The target was an HPr family phosphocarrier protein from Paenibacillaceae.

Target sequence: MQKTYQVMSMSGIHARPAQKIAEVAQKYAEEVHLVKGGQMYNAKSLLMILSMGVRYKEEITVIATGEGSELIINEIGNLLCNK

Starting minibinder sequence: GKAALRKLAEKVRPAVEEYVEQKKKKKGDEDDEAVEDLYIIFEAFEDEVEAAEAADDDGDDADERLRRLFERALEGNLSPDGLREFRRALRRAR

In silico complex, binder last:
């Protein structure tokens, strides 16, 4: 399952939002990935998230499979939208 | 996790400390976020180095991947001026 979100954090995805995303993803048993510009990043790796360089209004796709995938995708999407 | 990654991590720590110290002397709202980002980026890098060492990873590919990720994290999270200041501190830390 995958959904695409527009980043609405005015600072983009800086270190604090990145920490929250990684923390949430690490609680999920299956793989979670973020996609920017056709590149896949492991959402459980804080360093990979930080390396993405995501800015305000950029579009990020969240990909997860398995049981609970819709829930984890929505949760990470909320963090990307600064909710 | 090889000796080269550990050497990089050891060199990065004093550079981070010097960068933060220089920012403490400057009253600036604009760069407070960059200081916090730098600490978080460095801690994330150290965690990956430690994980690579624990996995007994002897591949040069792992070293180069971690180095590239760290550099991209810096480039994406520091201003051009901040990146130049940090790189200067990194050269002095040797």
């Amino acid at each position: 399952m995958q959904k695409t979100y527009q980043v609405m954090s005015m600072s983009g995805i800086h270190a604090r939002p990145a920490q929250k995303i990684a923390e949430v993803a690490q609680k999920y048993a299956e793989e979670v990935h973020l996609v920017k510009g056709g590149q896949m990043y492991n959402a459980k790796s804080l360093l990979m998230i930080l390396s993405m360089g995501v800015r305000y209004k950029e579009e990020i796709t969240v990909i997860a499979t398995g049981e609970g995938s819709e829930l984890i995708i929505n949760e990470i999407g909320n963090l990307l939208c600064n909710k | 996790g090889k000796a080269a990654l550990r050497k990089l991590a050891e060199k990065v720590r004093p550079a981070v400390e010097e960068y933060v110290e220089q920012k403490k002397k400057k009253k600036g709202d604009e760069d407070d976020e960059a200081v916090e980002d730098l600490y978080i980026i460095f801690e994330a890098f150290e965690d990956e180095v430690e994980a690579a060492e624990a996995a007994d990873d002897d591949g040069d590919d792992a070293d180069e991947r971690l180095r590239r990720l760290f550099e991209r994290a810096l480039e994406g999270n520091l201003s051009p001026d901040g990146l130049r200041e940090f790189r200067r501190a990194l050269r002095r830390a040797r």

However plausible they look, the structures and binding effects described here were computed, not measured.

## Variant 1

Glu33Asp + Ala73Gly lowered predicted affinity, so the starting design remained the incumbent, the best design so far. Ala73, on the binder's helix 3, had rested against target Leu50, whereas glycine only grazed target Leu50 and Ser51. On helix 2, Asp33 lost the faint contact that glutamate had made with target His14. Removing a packing methyl group and loosening a helix was the likelier cost, though the edits were not separated.

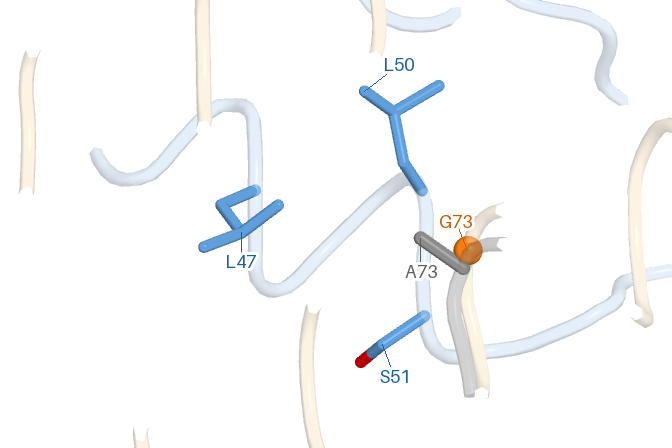
Ala73Gly, with the old side chain in gray, the new residue in orange, and target Leu47, Leu50 and Ser51 in blue. These views use one predicted model apiece and draw its polar contacts as dashes; some don't hold up in repeat predictions, and the text doesn't count them.

## Variant 2

Asp37Thr + Arg94Gln outperformed the start in silico and became the incumbent. Binder position 37, on helix 2, lay against target Ala15 before and after, while loop position 94 had no lasting contact. Threonine may have suited a small nonpolar neighbor better than a charged aspartate did. The contacts themselves showed no gain, however, and binder Ile41 lost its packing against target Leu50.

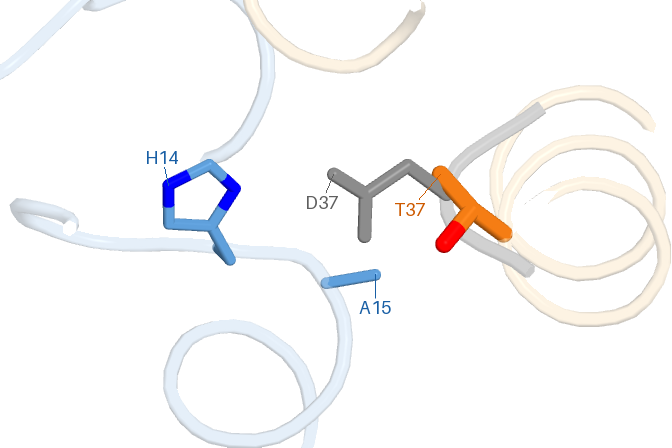
Asp37Thr beside target His14 and Ala15.

## Variant 3

With Glu48Gly + Asn77Leu, predicted affinity was far lower, and neither edit was kept. Binder Glu48 had hydrogen-bonded to target Ser45 and leaned on target Leu47; glycine did neither. Asn77 had hydrogen-bonded to the backbone of target Leu50. Leucine still touched that residue, but a hydrocarbon side chain cannot make such a bond. Either loss could have mattered, as could placing a flexible glycine in helix 2.

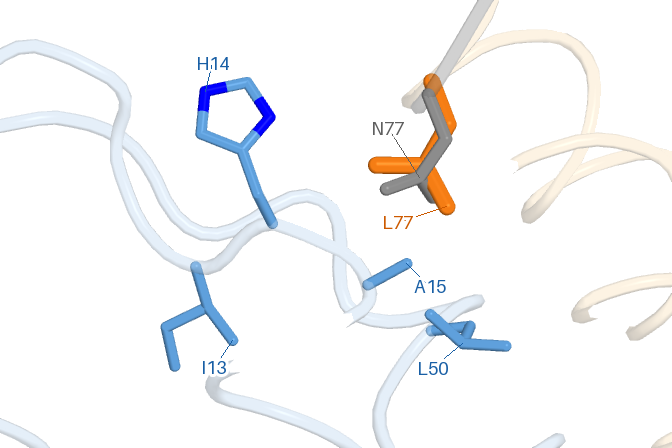
Asn77Leu with target Ile13, His14, Ala15 and Leu50.

## Variant 4

Ile40Gln + Ala44Phe underperformed the incumbent by a wide margin in silico and was dropped. Binder Ile40 had covered target Ala15 and Gln19, and Ala44 had nestled against target Leu46 and Leu47. The variant could not be placed reliably, so its contacts were unknown. Plausibly, glutamine was too polar for its site, phenylalanine too large, or both.

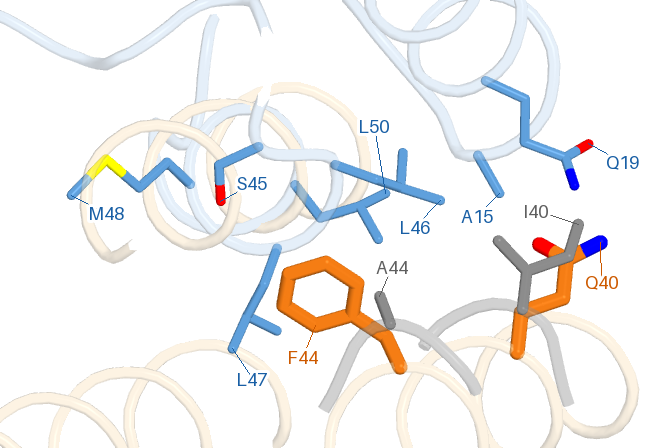
Ile40Gln + Ala44Phe laid onto the incumbent's pose, near target Ala15, Gln19, Leu46 and Leu47.

## Variant 5

Glu36Ala + Ala44Leu gave much lower predicted affinity, and the incumbent stood. Alanine could not maintain binder Glu36's salt bridge to target Arg16, and leucine added bulk where Ala44 had met target Leu46 and Leu47. No trustworthy binding arrangement emerged. Together with variant 4, this suggested limited room at position 44, although neither enlargement was tested alone.

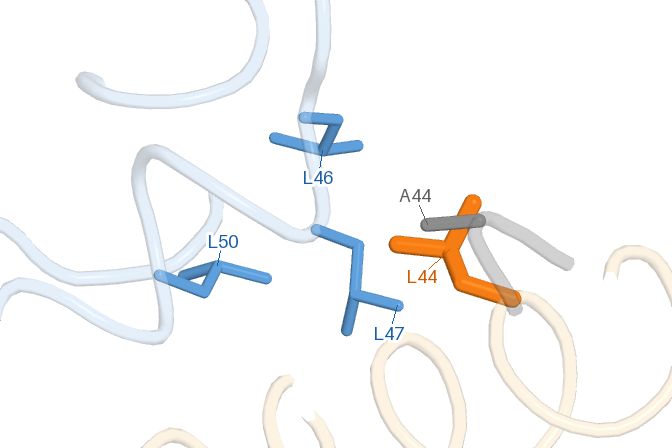
Ala44Leu facing target Leu46, Leu47 and Leu50.

## Variant 6

Predicted affinity for Glu36Arg + Glu48Lys was far below the incumbent's, and the pair was discarded. Both edits reversed a binder charge, one at the salt bridge to target Arg16 and the other at the hydrogen bond to target Ser45. Lysine cannot accept a hydrogen bond as glutamate can, which offered one explanation. The modelled complex was too uncertain, though, to show which edit did the damage.

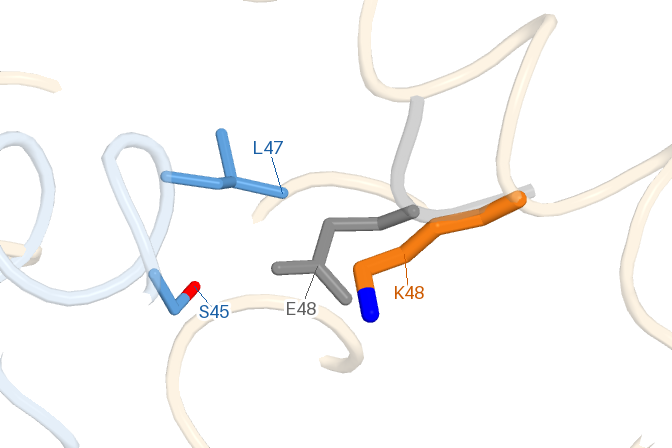
Glu48Lys superimposed on the incumbent's pose, with target Ser45 and Leu47.

## Variant 7

Asp56Gly + Gly76Ala raised predicted affinity, and both edits were carried forward. Binder loop position 56 did not engage the target in either form. Gly76 had also lacked a stable contact, but Ala76 made a backbone hydrogen bond to target Arg55. Alanine favors a helix more than glycine does, so it may have steadied helix 3 and positioned the backbone for that bond. A contribution from the loop edit could not be excluded.

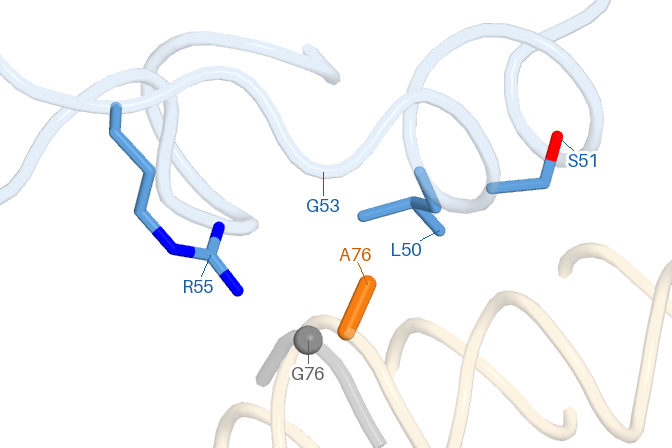
Gly76Ala near target Leu50, Ser51, Gly53 and Arg55.

## Variant 8

Arg72Gln + Ala76Gly + Asn77Ser underperformed in silico and was not retained. Binder Gln72 still lay against target Ser51, as arginine had. Returning to Gly76 removed the bond to target Arg55, and the shorter Ser77 merely brushed target Leu50 instead of bonding to its backbone. The lost hydrogen bonds seemed the likeliest cause.

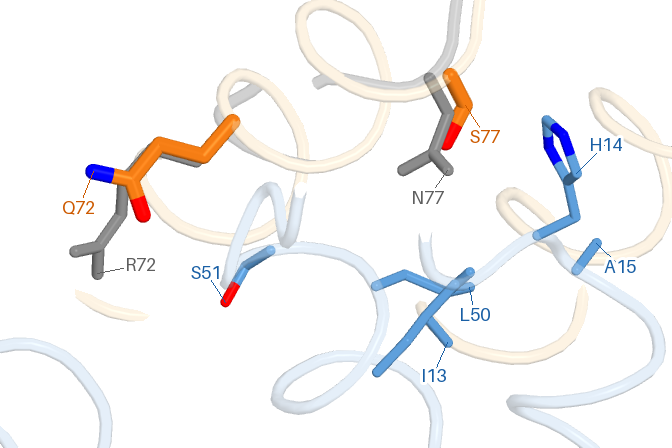
Arg72Gln + Asn77Ser with target residues including Ala15, Leu50 and Ser51.

## Variant 9

Ala52Ser + Asp81Glu left predicted affinity essentially unchanged, so the incumbent stayed. These binder positions, on helices 2 and 4, had no persistent contact with the target before or after. Conservative edits at such sites would be expected to matter little.

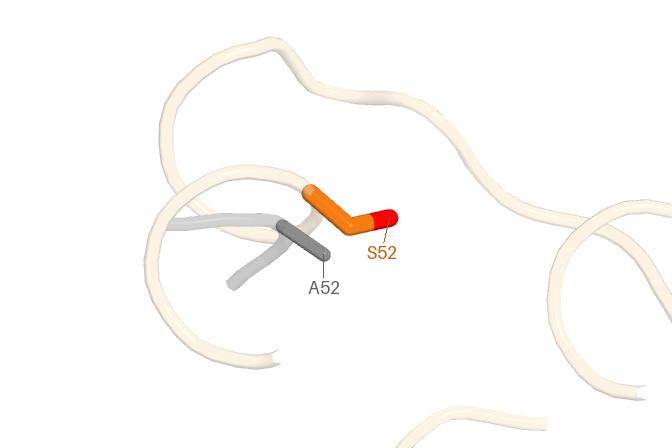
Ala52Ser, with no target residue close enough to be drawn.

## Variant 10

Glu36Arg + Phe45Leu roughly matched the incumbent in silico and was not adopted. Binder Arg36 replaced the salt bridge to target Arg16 with a nearby like charge, and Leu45 only skimmed target Leu47, which phenylalanine had pressed against. Meanwhile, binder Asn77 gained a hydrogen bond to the backbone of target Ala15, perhaps compensating. The salt bridge therefore looked dispensable, which shifted suspicion toward Ala44Leu in variant 5 and Glu48Lys in variant 6.

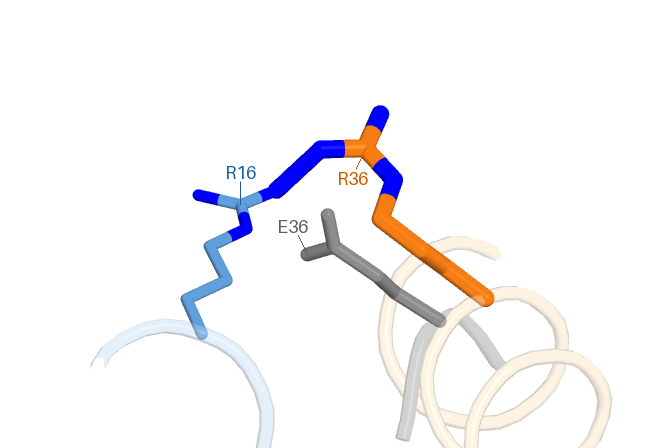
Glu36Arg next to target Arg16.

## Variant 11

For Glu33Asp + Leu69Met + Arg72Trp, predicted affinity was lower, and the edits were set aside. Binder Met69 kept leucine's contacts with target Leu47 and Met48 and also reached target Ser51, which Trp72 touched as arginine had. Asp33 again lost the light contact with target His14. These changes did not clearly explain the decline. Glu33Asp was shared with variant 1, but the larger or more flexible helix 3 side chains could also have been responsible.

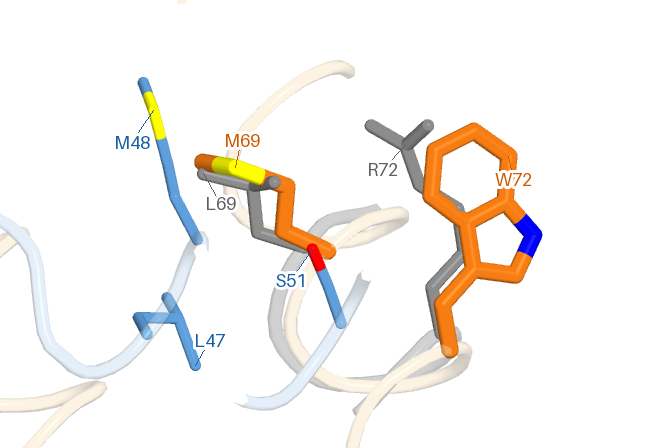
Leu69Met + Arg72Trp opposite target Leu47, Met48 and Ser51.

## Variant 12

Tyr19Phe + Val35Ala + Ala44Gly outperformed the incumbent in silico and replaced it. Binder positions 19 and 35 had no sustained target contact in either form. Gly44 gave up most of alanine's contact with target Leu46 and Leu47, but its neighbors gained: Ile40 reached target Leu46, Ile41 regained target Leu50, and Glu43 hydrogen-bonded to target Gln19. Removing the methyl may have let helix 2 settle closer, although that edit was not isolated.

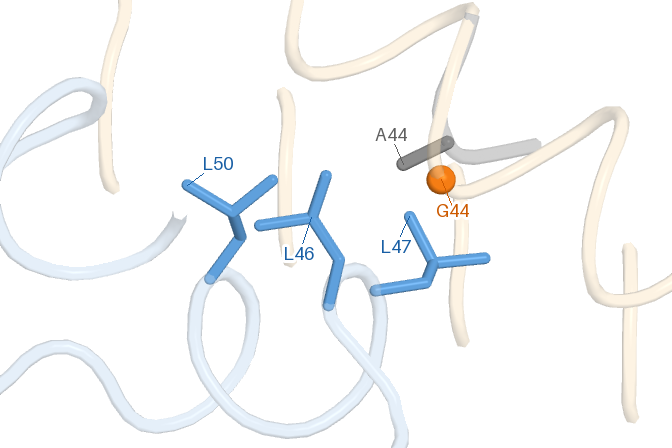
Ala44Gly beside target Leu46, Leu47 and Leu50.

## Variant 13

Glu36His + Ile40Phe + Ile41Tyr sharply lowered predicted affinity and was rejected. In the incumbent, Glu36 had paired with target Arg16, Ile40 had fitted among target Ala15, Gln19 and Leu46, and Ile41 had met target Leu50. The variant's placement was too doubtful to read contacts from. The aromatic rings may have been too bulky for the spaces the isoleucines filled, since hydrophobic packing also depends on shape.

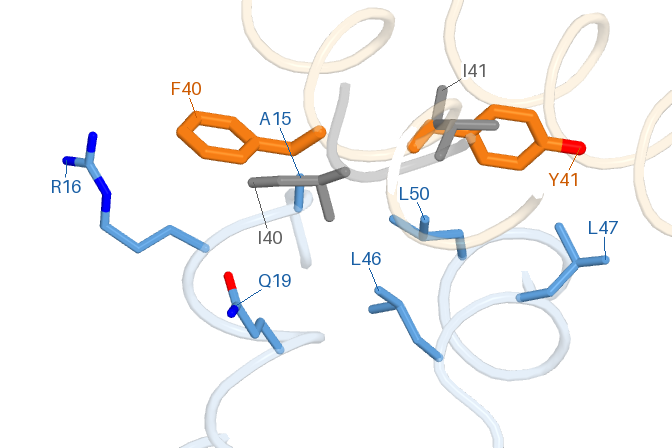
Ile40Phe + Ile41Tyr with target residues including Ala15, Gln19, Leu46 and Leu50.

## Variant 14

In silico, Ile40Glu + Glu43Lys greatly underperformed the incumbent, which was kept. Binder Glu40 still touched target Ala15 and Gln19 but lost target Leu46. Lys43 gave up both the hydrogen bond to target Gln19 and the packing against target Leu46, and binder Thr37 came away from target Ala15. A charge in the largely nonpolar site around position 40 was probably costly, consistent with the polar replacement in variant 4.

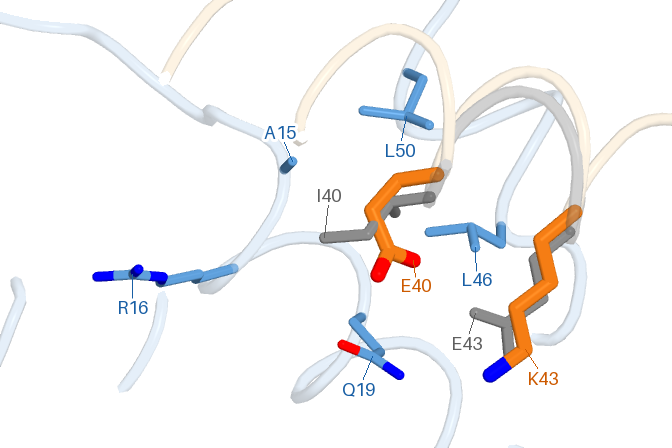
Ile40Glu + Glu43Lys near target Ala15, Arg16, Gln19, Leu46 and Leu50.

## Variant 15

Predicted affinity held about level with Glu43Leu + Gly44Ala, and the incumbent remained. Binder Leu43 lost glutamate's contacts with target Gln19 and Leu46. Ala44 again met target Leu46 and Leu47, while Ile40 lost target Leu46 and Ile41 lost target Leu50. Alanine and glycine thus seemed to offer alternative ways of packing, which cautioned against crediting variant 12 to glycine alone. The apparent tolerance at position 43 also pointed toward Ile40Glu as the main problem in variant 14.

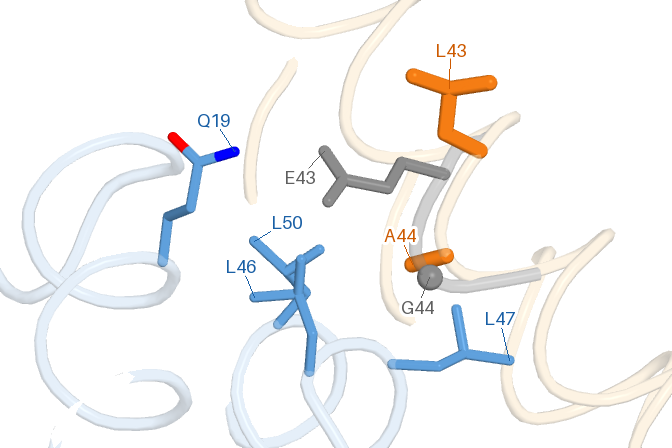
Glu43Leu + Gly44Ala facing target Gln19, Leu46, Leu47 and Leu50.

## Variant 16

Asp63Glu + Glu64Arg had higher predicted affinity and became the incumbent. Neither helix 3 position contacted the target consistently before or after, and binder Phe45 lost its packing against target Leu47, so the contacts did not explain the gain. A more stable helix was one possibility, as glutamate favors helices more than aspartate does and arginine could ease repulsion in this acidic stretch.

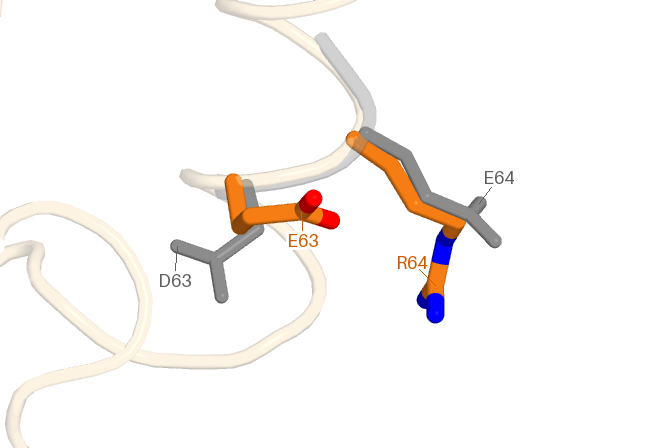
Asp63Glu + Glu64Arg, with no target residue near enough to appear.

## Variant 17

Leu66Val + Asp81Glu performed on a par with the incumbent in silico and was not carried forward. Binder position 66 made only glancing contact with target Leu47 as either residue, and position 81 stayed unengaged. Binder Leu69 and Ala73 both lost their packing against target Ser51, suggesting that those particular contacts added little.

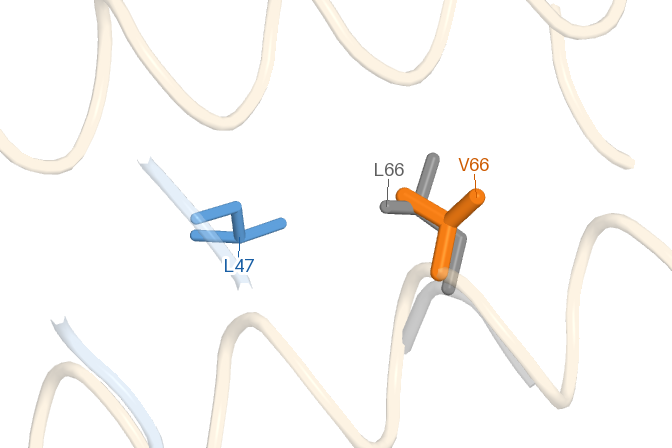
Leu66Val beside target Leu47.

## Variant 18

Gly1Ser + Gln22Arg + Asp31Gly made no appreciable difference to predicted affinity, leaving the incumbent in place. The edits lay at the binder's N terminus, on helix 1 and on helix 2. None of the old or new residues held a contact with the target, in keeping with the neutral result.

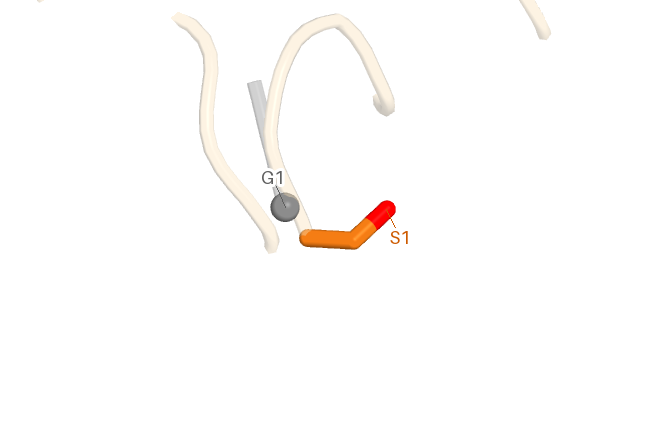
Gly1Ser, with the target too distant to be shown.

## Variant 19

Arg72Leu + Ala73Glu produced far lower predicted affinity and was discarded. Binder Arg72 had lain along target Ser51, and Ala73 had tucked against target Leu50 and Ser51. No dependable pose was found for the variant. Forcing a larger, charged side chain into alanine's place was the likelier cause, though the loss of arginine may have contributed.

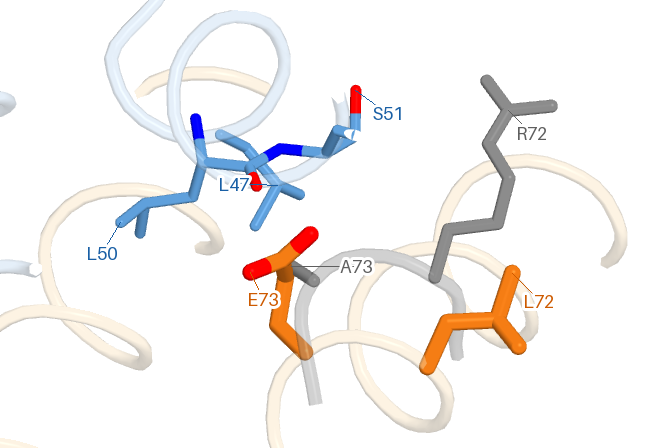
Arg72Leu + Ala73Glu with target Leu47, Leu50 and Ser51.

## The resulting design

The best design was variant 16, which far outperformed the start in silico and had a confidently modelled interface. It carried Tyr19Phe + Val35Ala + Asp37Thr + Ala44Gly + Asp56Gly + Asp63Glu + Glu64Arg + Gly76Ala + Arg94Gln.

Final sequence: GKAALRKLAEKVRPAVEEFVEQKKKKKGDEDDEAAETLYIIFEGFEDEVEAAEAAGDDGDDAERRLRRLFERALEANLSPDGLREFRRALRRAQ

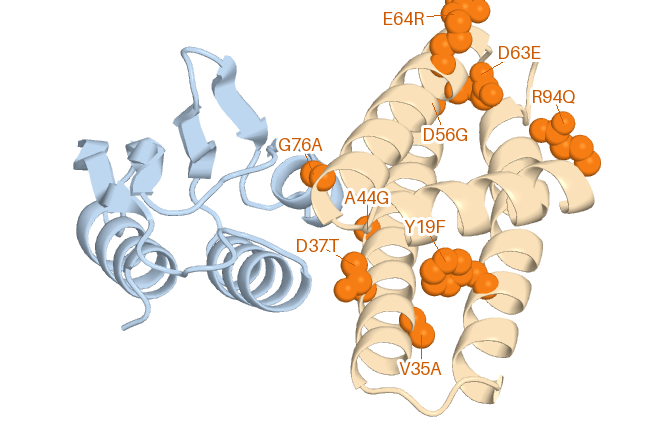
The whole final complex, with the target in pale blue, the binder in pale orange and side chains that differ from the start as orange spheres.

## What the predictions favored

The predictions favored a close, largely nonpolar fit of binder helices 2 and 3 against target Ala15, Leu46, Leu47, Met48 and Leu50. On the binder, that meant aliphatic side chains at Ile40, Ile41 and Leu69, an uncharged threonine at 37, glycine or alanine at 44, and alanine at 73, with Arg72 lying against target Ser51.

Around this patch they favored hydrogen bonds from binder Glu48 to target Ser45, from Asn77 to the backbone of target Leu50, and from the Ala76 backbone to target Arg55. Binder Glu36's salt bridge to target Arg16 and Glu43's bond to target Gln19 appeared more negotiable.

Because edits always came in groups, these preferences remained inferences. The binder changes to avoid were bulk at 44, aromatic rings at 40 and 41, polar or charged residues at 40, glutamate or glycine at 73, and replacements at 48 and 77 that gave up their hydrogen bonds.